Q: A phenylalanine in the lysine-rich N-terminal stretch of the target stands out at this site, lying against several of the binder's hydrophobic side chains. The target is a rhodanese-like domain-containing protein from Bacteroidota, and the binder is an 81-residue minibinder with three helices.

Target: MFGRLKNLFKKMYQDLNAEAFARAIKDNSKAVVIDVRSPGEFMEGHIKGAKNINIMSPTFAQEVAKLDPSKEYYVYCRSGNRSRAACGLMARHGLQPLYNLDMGLIGWKGGLVTRA

Starting binder: MPKIENPLDAIIYTLAMRAVKYKYKHGIKDEKVVEKTIKKIVKDWAKAASEYFGVKVTKKEQKDIVKAVQKHFDAMDKALQ

Backbone model:
């Protein structure tokens, strides 16, 4: 089911485990870390420096449209599934490269902050 | 929780999550109102897909997505009761 649509949303991002994700964003001025969880989840703890763009918001598409196309995007959520959806949409918008935190914060060991 | 491999399937799952959150935030009990909510969420997503992501979602595809979203919604809603 959805054969045509599934082809349009085929994987155009790279899954990274927590160690690789942490290494890739460290001291990388091109890296933008995107937390696609709810604002409440974000406020409870997020990766330092992450920008919150809630995929469940009706304004998600408008927020993605504002992103700088010259940057590298490192996308995460709690388990990796919401962020795969986000990566699929971001790729259609033409953003590259895109990296997904494969296991989300469940597998994350790099610490979390509660402020921006 | 199982990994959702295809981004479209992950998107459909997020639309169902959106619908569940909307139901409980607004105390919606009427199944026909739930059905209308899911249709609106899918329609709005299809419009955004065309406008911002260059993806035309046909009327037939929207109806199929509504069915898939409804199926996920029903499973999620049952699990919450």
């Amino acid at each position: 089911m959805f054969g045509r649509l599934k082809n349009l949303f085929k994987k155009m991002y790279q899954d990274l485990n927590a160690e690789a994700f942490a290494r890739a964003i460290k001291d990388n001025s091109k890296a933008v870390v995107i937390d696609v969880r709810s604002p409440g989840e974000f406020m409870e703890g997020h990766i330092k420096g992450a920008k919150n763009i809630n995929i469940m918001s009706p304004t998600f598409a408008q927020e993605v449209a504002k992103l700088d196309p010259s940057k590298e995007y490192y996308v995460y959520c709690r388990s990796g599934n919401r962020s795969r959806a986000a990566c699929g949409l971001m790729a259609r918008h033409g953003l590259q490269p895109l990296y997904n935190l494969d296991m989300g914060l469940i597998g994350w060991k790099g610490g979390l902050v509660t402020r921006a | 929780m199982p990994k959702i491999e295809n981004p479209l399937d992950a998107i459909i799952y997020t639309l169902a999550m959106r619908a569940v959150k909307y139901k409980y935030k607004h105390g919606i009990k009427d199944e026909k109102v739930v059905e209308k909510t899911i249709k609106k969420i899918v329609k709005d997503w299809a419009k955004a897909a065309s406008e911002y992501f260059g993806v035309k979602v046909t009327k037939k595809e929207q109806k199929d997505i509504v069915k898939a979203v409804q199926k996920h919604f029903d499973a999620m809603d049952k699990a919450l009761q």

How should I read the comparisons?

A: Every structure, and every gain, loss or lack of change in affinity, is computed rather than measured. Mutations are always in the binder, and each mutant is compared with the reference, the best design so far.

Q: Take P7L+F53Y+V55K first. P7 rests on target F9, Y13 and G88, F53 on target A61, L89, R92 and H93, and V55 on target F9 and R92.

A: This mutant is expected to reduce affinity sharply. It has no reliable modelled pose. A lysine beside target R92 may be repelled, though any of the mutations could be responsible.

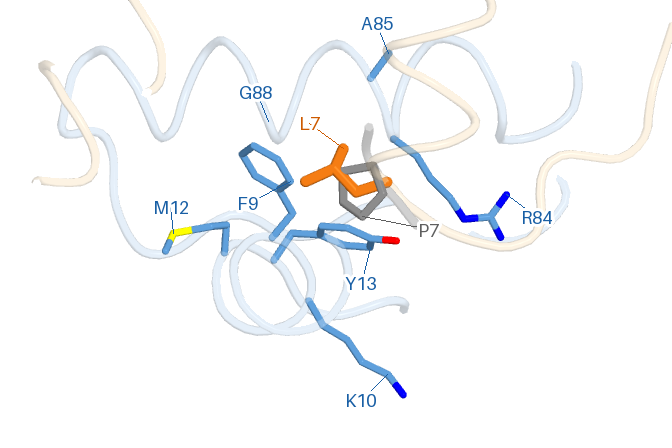
P7L near target F9, Y13 and G88, with the old side chain gray, the new one orange and target residues blue. Throughout, dashed lines are the polar contacts of just the one model drawn; the text goes by what most predictions agree on, which may be fewer bonds.

Q: What about A10G+R18D+Y52H? A10 lies against target R84 and A85. R18 hydrogen-bonds to the backbone of target I55 and M56, while Y52 touches target A61, Q62 and A65 and bonds through backbone to H93.

A: Affinity is expected to fall steeply, and the binder's placement becomes uncertain. Glycine and aspartate both favor helices poorly, so helix 1 may be destabilized.

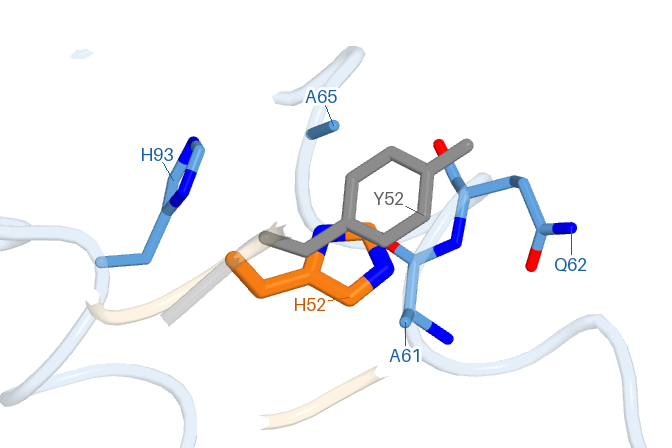
Y52H, overlaid on the reference pose, with target A61, Q62, A65 and H93.

Q: And M1N+K3F+K56Q? M1 grazes target S79 and N81, K3 lies along target R84 and forms a salt bridge with D102, and K56 has a backbone hydrogen bond to target R4.

A: A large reduction in affinity is expected, with no trustworthy pose. Phenylalanine cannot make the salt bridge, a plausible contributor.

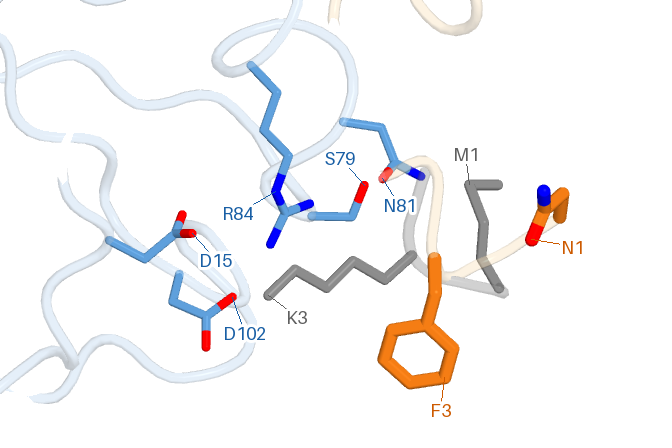
K3F and M1N with target S79, N81, R84 and D102.

Q: How does A10E+I12L+Y52H fare? I12 touches target F2, A10 target R84 and A85, and Y52 the patch around target Q62.

A: It is expected to reduce affinity greatly, leaving the complex poorly defined. Glutamate might seem suited to target R84, but it may not fit where alanine does. Y52H also recurs, which clouds the cause.

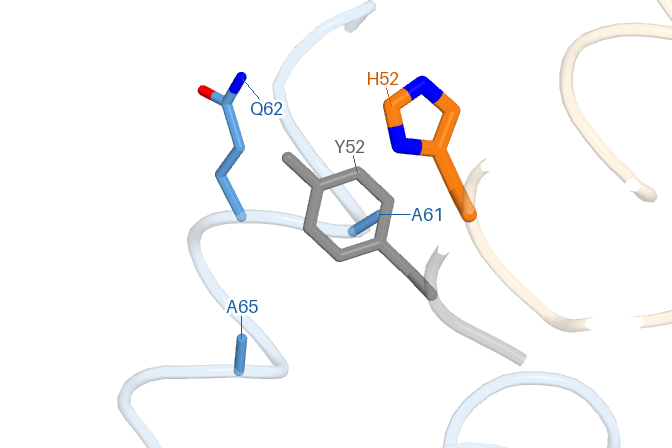
Y52H beside target A61, Q62 and A65.

Q: Consider E5R+A10F+I12F. E5 only brushes target Y13, while A10 meets target R84 and A85, and I12 target F2.

A: Expected affinity drops far below the reference, and no dependable pose emerges. The added rings may crowd the face of helix 1 that meets the target.

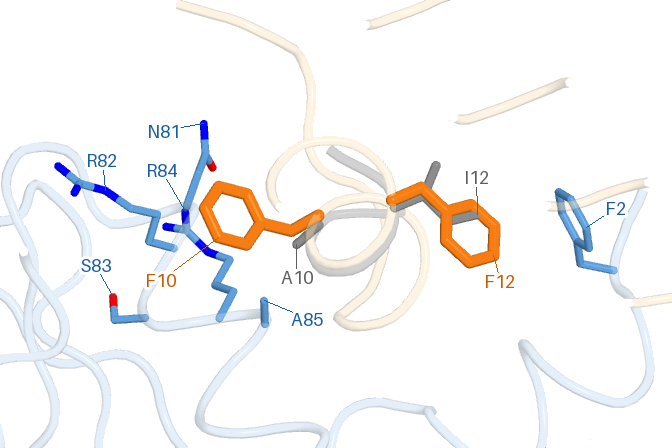
A10F and I12F, overlaid on the reference pose, near target F2, R84 and A85.

Q: What of E5D+A10V+V55N? E5 skims target Y13, A10 abuts target R84 and A85, and V55 sits against target F9 and R92.

A: This combination is expected to reduce affinity severely, and its docking is unresolved. Branched valine may suit the helix poorly, and asparagine offers target F9 less nonpolar surface.

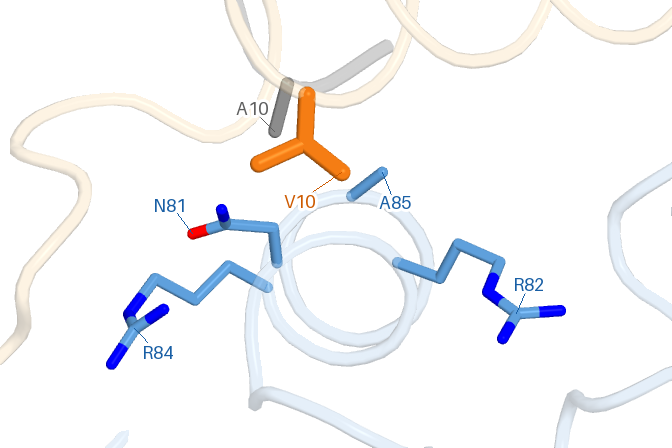
A10V, overlaid on the reference pose, with target N81, R84 and A85.

Q: And E5D+F53M? E5 has its faint contact with target Y13, and F53 nestles among target A61, L89, R92 and H93.

A: Affinity is expected to stay about the same, so the reference stands. D5 and M53 keep the same partners, and binder P7 adds target K10 and K11. Flexible, hydrophobic methionine can apparently stand in for the ring.

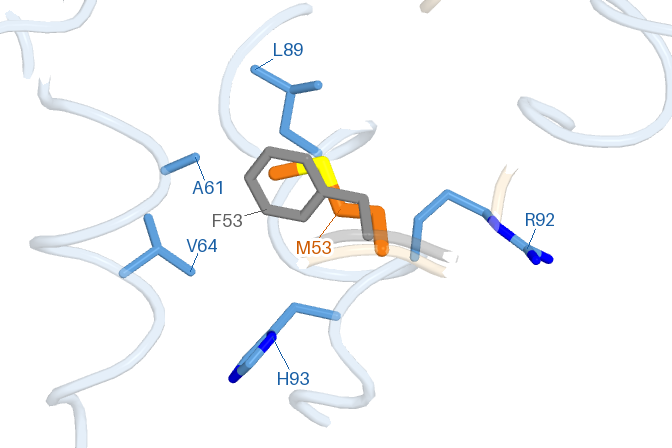
F53M among target A61, L89, R92 and H93.

Q: What happens with E5D+A10P, at the residues touching target Y13 and target R84 and A85, respectively?

A: The pair is expected to reduce affinity drastically and yields no credible pose. Since E5D is tolerated alongside F53M, proline is the likelier cause: it lacks the amide hydrogen used in helical hydrogen bonding.

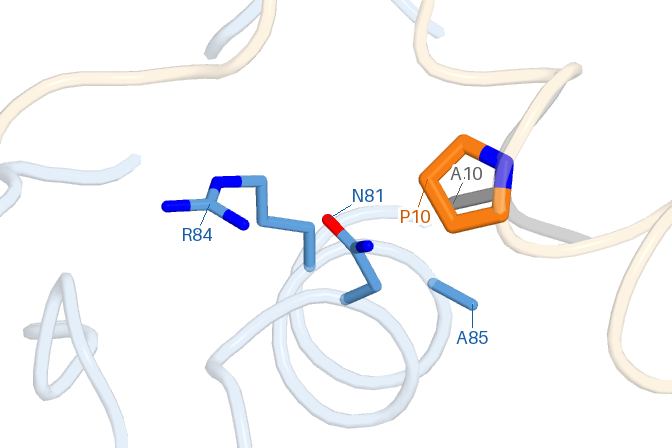
A10P, overlaid on the reference pose, near target N81, R84 and A85.

Q: Take P7K+A10G. P7 contacts target F9, Y13 and G88, close to where A10 meets target R84 and A85.

A: A steep loss of affinity is expected, with the binding geometry uncertain. Lysine brings positive charge to an already basic surface, and glycine may loosen the start of helix 1.

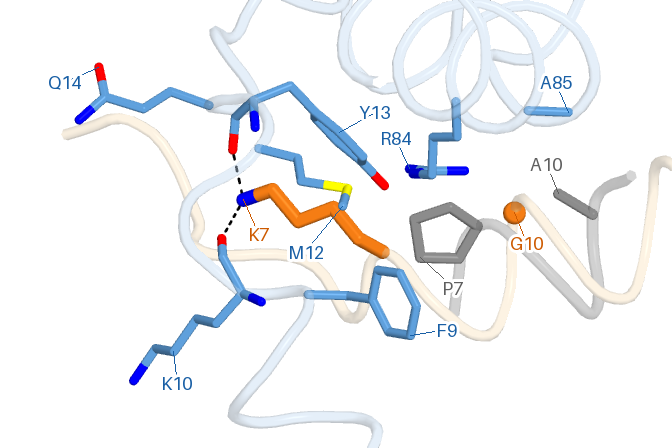
P7K and A10G with target F9, Y13, R84 and A85.

Q: How about K3R+L8M? K3 pairs with target D102 beside the like-charged R84, and L8 touches target F2, L5, K6 and F9.

A: This mutant is expected to enhance affinity and becomes the reference. R3 forms salt bridges with target D15 as well as D102, despite the nearby positive charges of target K11 and R84. M8 loses target F2 but keeps the rest, and binder I4 gains a backbone hydrogen bond to target R84. Arginine's broad charged group may help by spanning both aspartates, though the mutations are not separated.

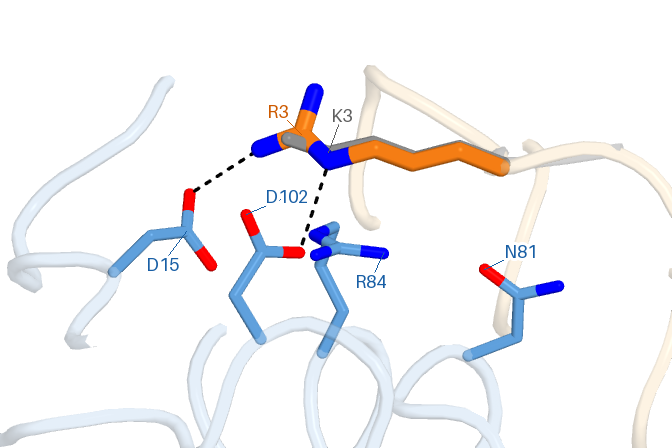
K3R with target D15, R84 and D102.

Q: What about N6Q+I65K? N6 touches target K6 and hydrogen-bonds to its backbone, and I65 rests on target F2.

A: Together they are expected to reduce affinity heavily, and the pose cannot be trusted. Lysine probably makes a poor replacement in the hydrophobic cluster around target F2.

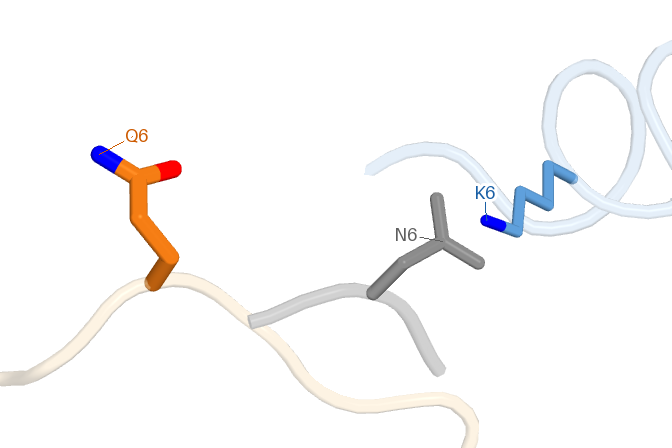
N6Q, overlaid on the reference pose, beside target K6.

Q: And A10Q+F53W? In this reference A10 touches target A85, while F53 contacts target A61, L89 and H93 and has a backbone hydrogen bond to R92.

A: Expected affinity is greatly reduced. Q10 extends to target N81 and R82, and W53 keeps its partners while also leaning on target R92. Binder T14 and V55 gain contacts too, but binder P7, I11 and M17 lose target Y13, A85 and R82, respectively. The larger side chains may shift helix 1, so added contacts need not mean a better fit.

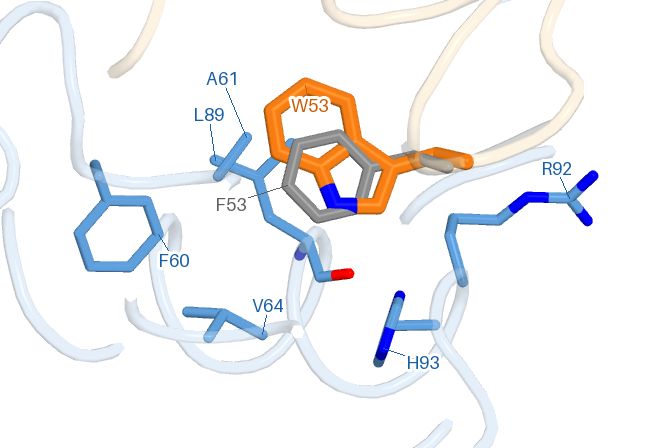
F53W among target A61, L89, R92 and H93.

Q: Consider I4F+Q70R. I4 lies against target N81, with backbone hydrogen bonds to N81 and R84. Q70 has no lasting target contact.

A: An enhancement in affinity is expected, and both mutations carry forward. F4 still touches target N81 but loses those hydrogen bonds, and R70 stays clear of the target. Binder P7 trades target Y13 for K10 and K11, and binder W45 meets target F9. The contacts do not clearly explain the gain.

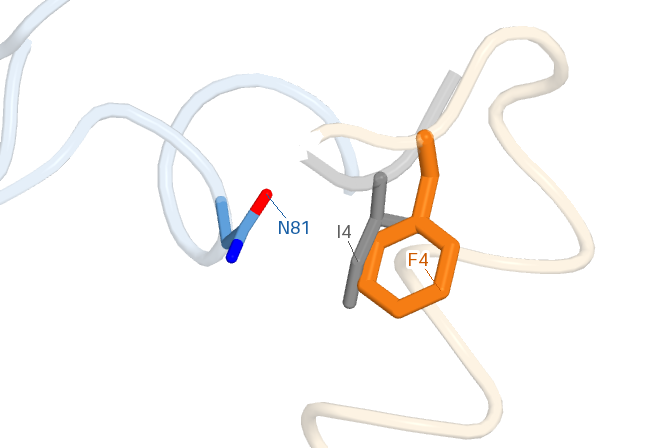
I4F beside target N81.

Q: What of N6D+Y13T+A68W? N6 bonds to the backbone of target K6, binder Y13 grazes target N81, and A68 touches target F2.

A: These are expected to reduce affinity substantially, with no reliable placement. Tryptophan may overfill the space by target F2, or aspartate may lose the backbone bond because it cannot donate a hydrogen.

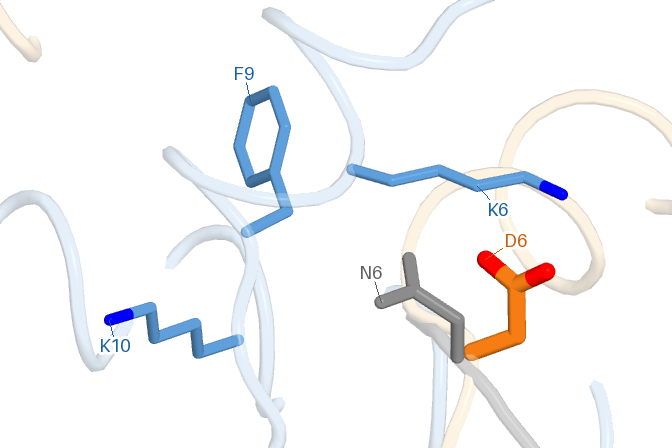
N6D, overlaid on the reference pose, near target K6, F9 and K10.

Q: And R18A+A49S+V69A? R18 touches target M56 and hydrogen-bonds to the backbone of I55. Neither A49 nor V69 contacts the target consistently.

A: The mutant is expected to enhance affinity and takes over as the reference. A18 keeps target M56 without the hydrogen bond, S49 brushes target F9, and A69 has no steady partner. Binder F4 regains its backbone bond to target N81, V55 reaches target L8, and R3 no longer lies close to target K11. Arginine's bond is evidently dispensable here, and alanine, unlike the earlier aspartate, favors a helix.

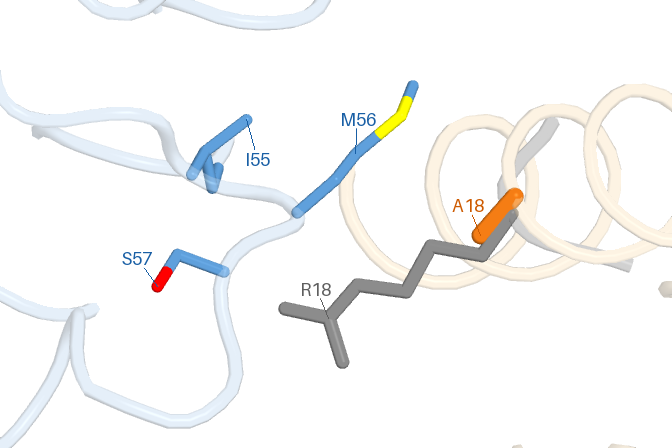
R18A near target I55, M56 and S57.

Q: How does P7Q+K21Q+Y52Q fare? P7 contacts target F9, K10, K11 and G88, and K21 skims target S38 and M56. Y52 touches target A61 and Q62, with a backbone bond to H93.

A: Affinity is expected to decline sharply, and the pose is unreliable. Every replacement of P7 or Y52 so far accompanies a large predicted loss, hinting that their rings matter, although neither is changed alone.

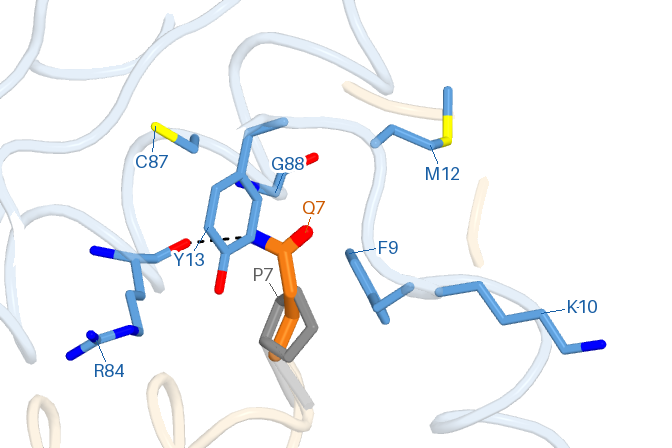
P7Q with target F9, K10, Y13 and G88.

Q: What about N6H+M17L+K21I? N6 bonds to the backbone of target K6, M17 lies against target M56 and R82, and K21 just reaches target S38 and M56.

A: This set is expected to enhance affinity, making it the new reference. H6 and L17 preserve their contacts, and I21 settles against target M56. Binder Y13 closes on target N81, and P7 swaps target F9 for Y13. Better hydrophobic cover for target M56 is a plausible reason, though no mutation is isolated.

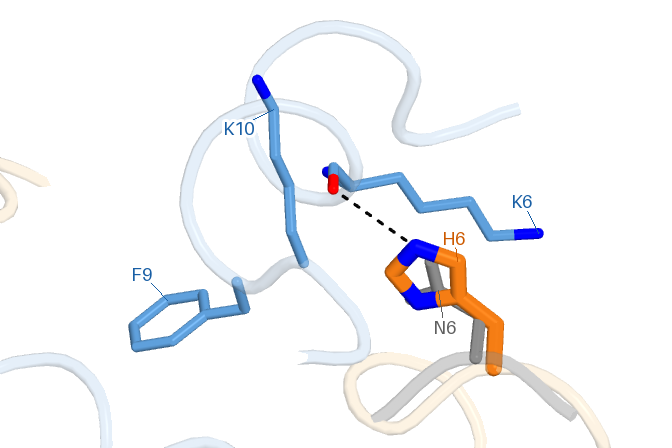
N6H near target K6, F9 and K10.

Q: Which design is best overall?

A: That one, which is expected to enhance affinity greatly over the start and has a confidently predicted interface. It carries K3R+I4F+N6H+L8M+M17L+R18A+K21I+A49S+V69A+Q70R.

Final binder: MPRFEHPMDAIIYTLALAAVIYKYKHGIKDEKVVEKTIKKIVKDWAKASSEYFGVKVTKKEQKDIVKAARKHFDAMDKALQ

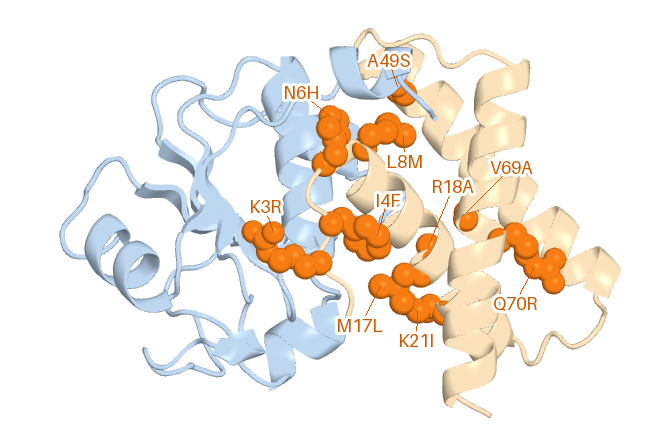
The final complex, with the target pale blue, the binder pale orange and side chains that differ from the start as orange spheres.

Q: So what does this target want from a binder?

A: The predictions favor hydrophobic cover for its N-terminal stretch: binder M8, I11, W45 and V55 around target F9, and binder I12, I65 and A68 around target F2. They also favor nonpolar side chains at binder 17, 18 and 21 against target M56, tyrosine at 52 by target Q62, and phenylalanine or methionine at 53 by target L89.

Among polar contacts, the favored design has binder R3 bridging target D15 and D102, H6 bonding to the backbone of target K6, and D9 and E61 pairing with target K6 and R4.

Above all, the predictions favor keeping binder P7 and A10, where helix 1 lies close to target G88 and A85. Since mutations come in groups, the warnings are inferences: avoid bulk or helix-breaking residues at binder 10, charged or polar replacements at 55 and 65, and tryptophan at 53 or 68.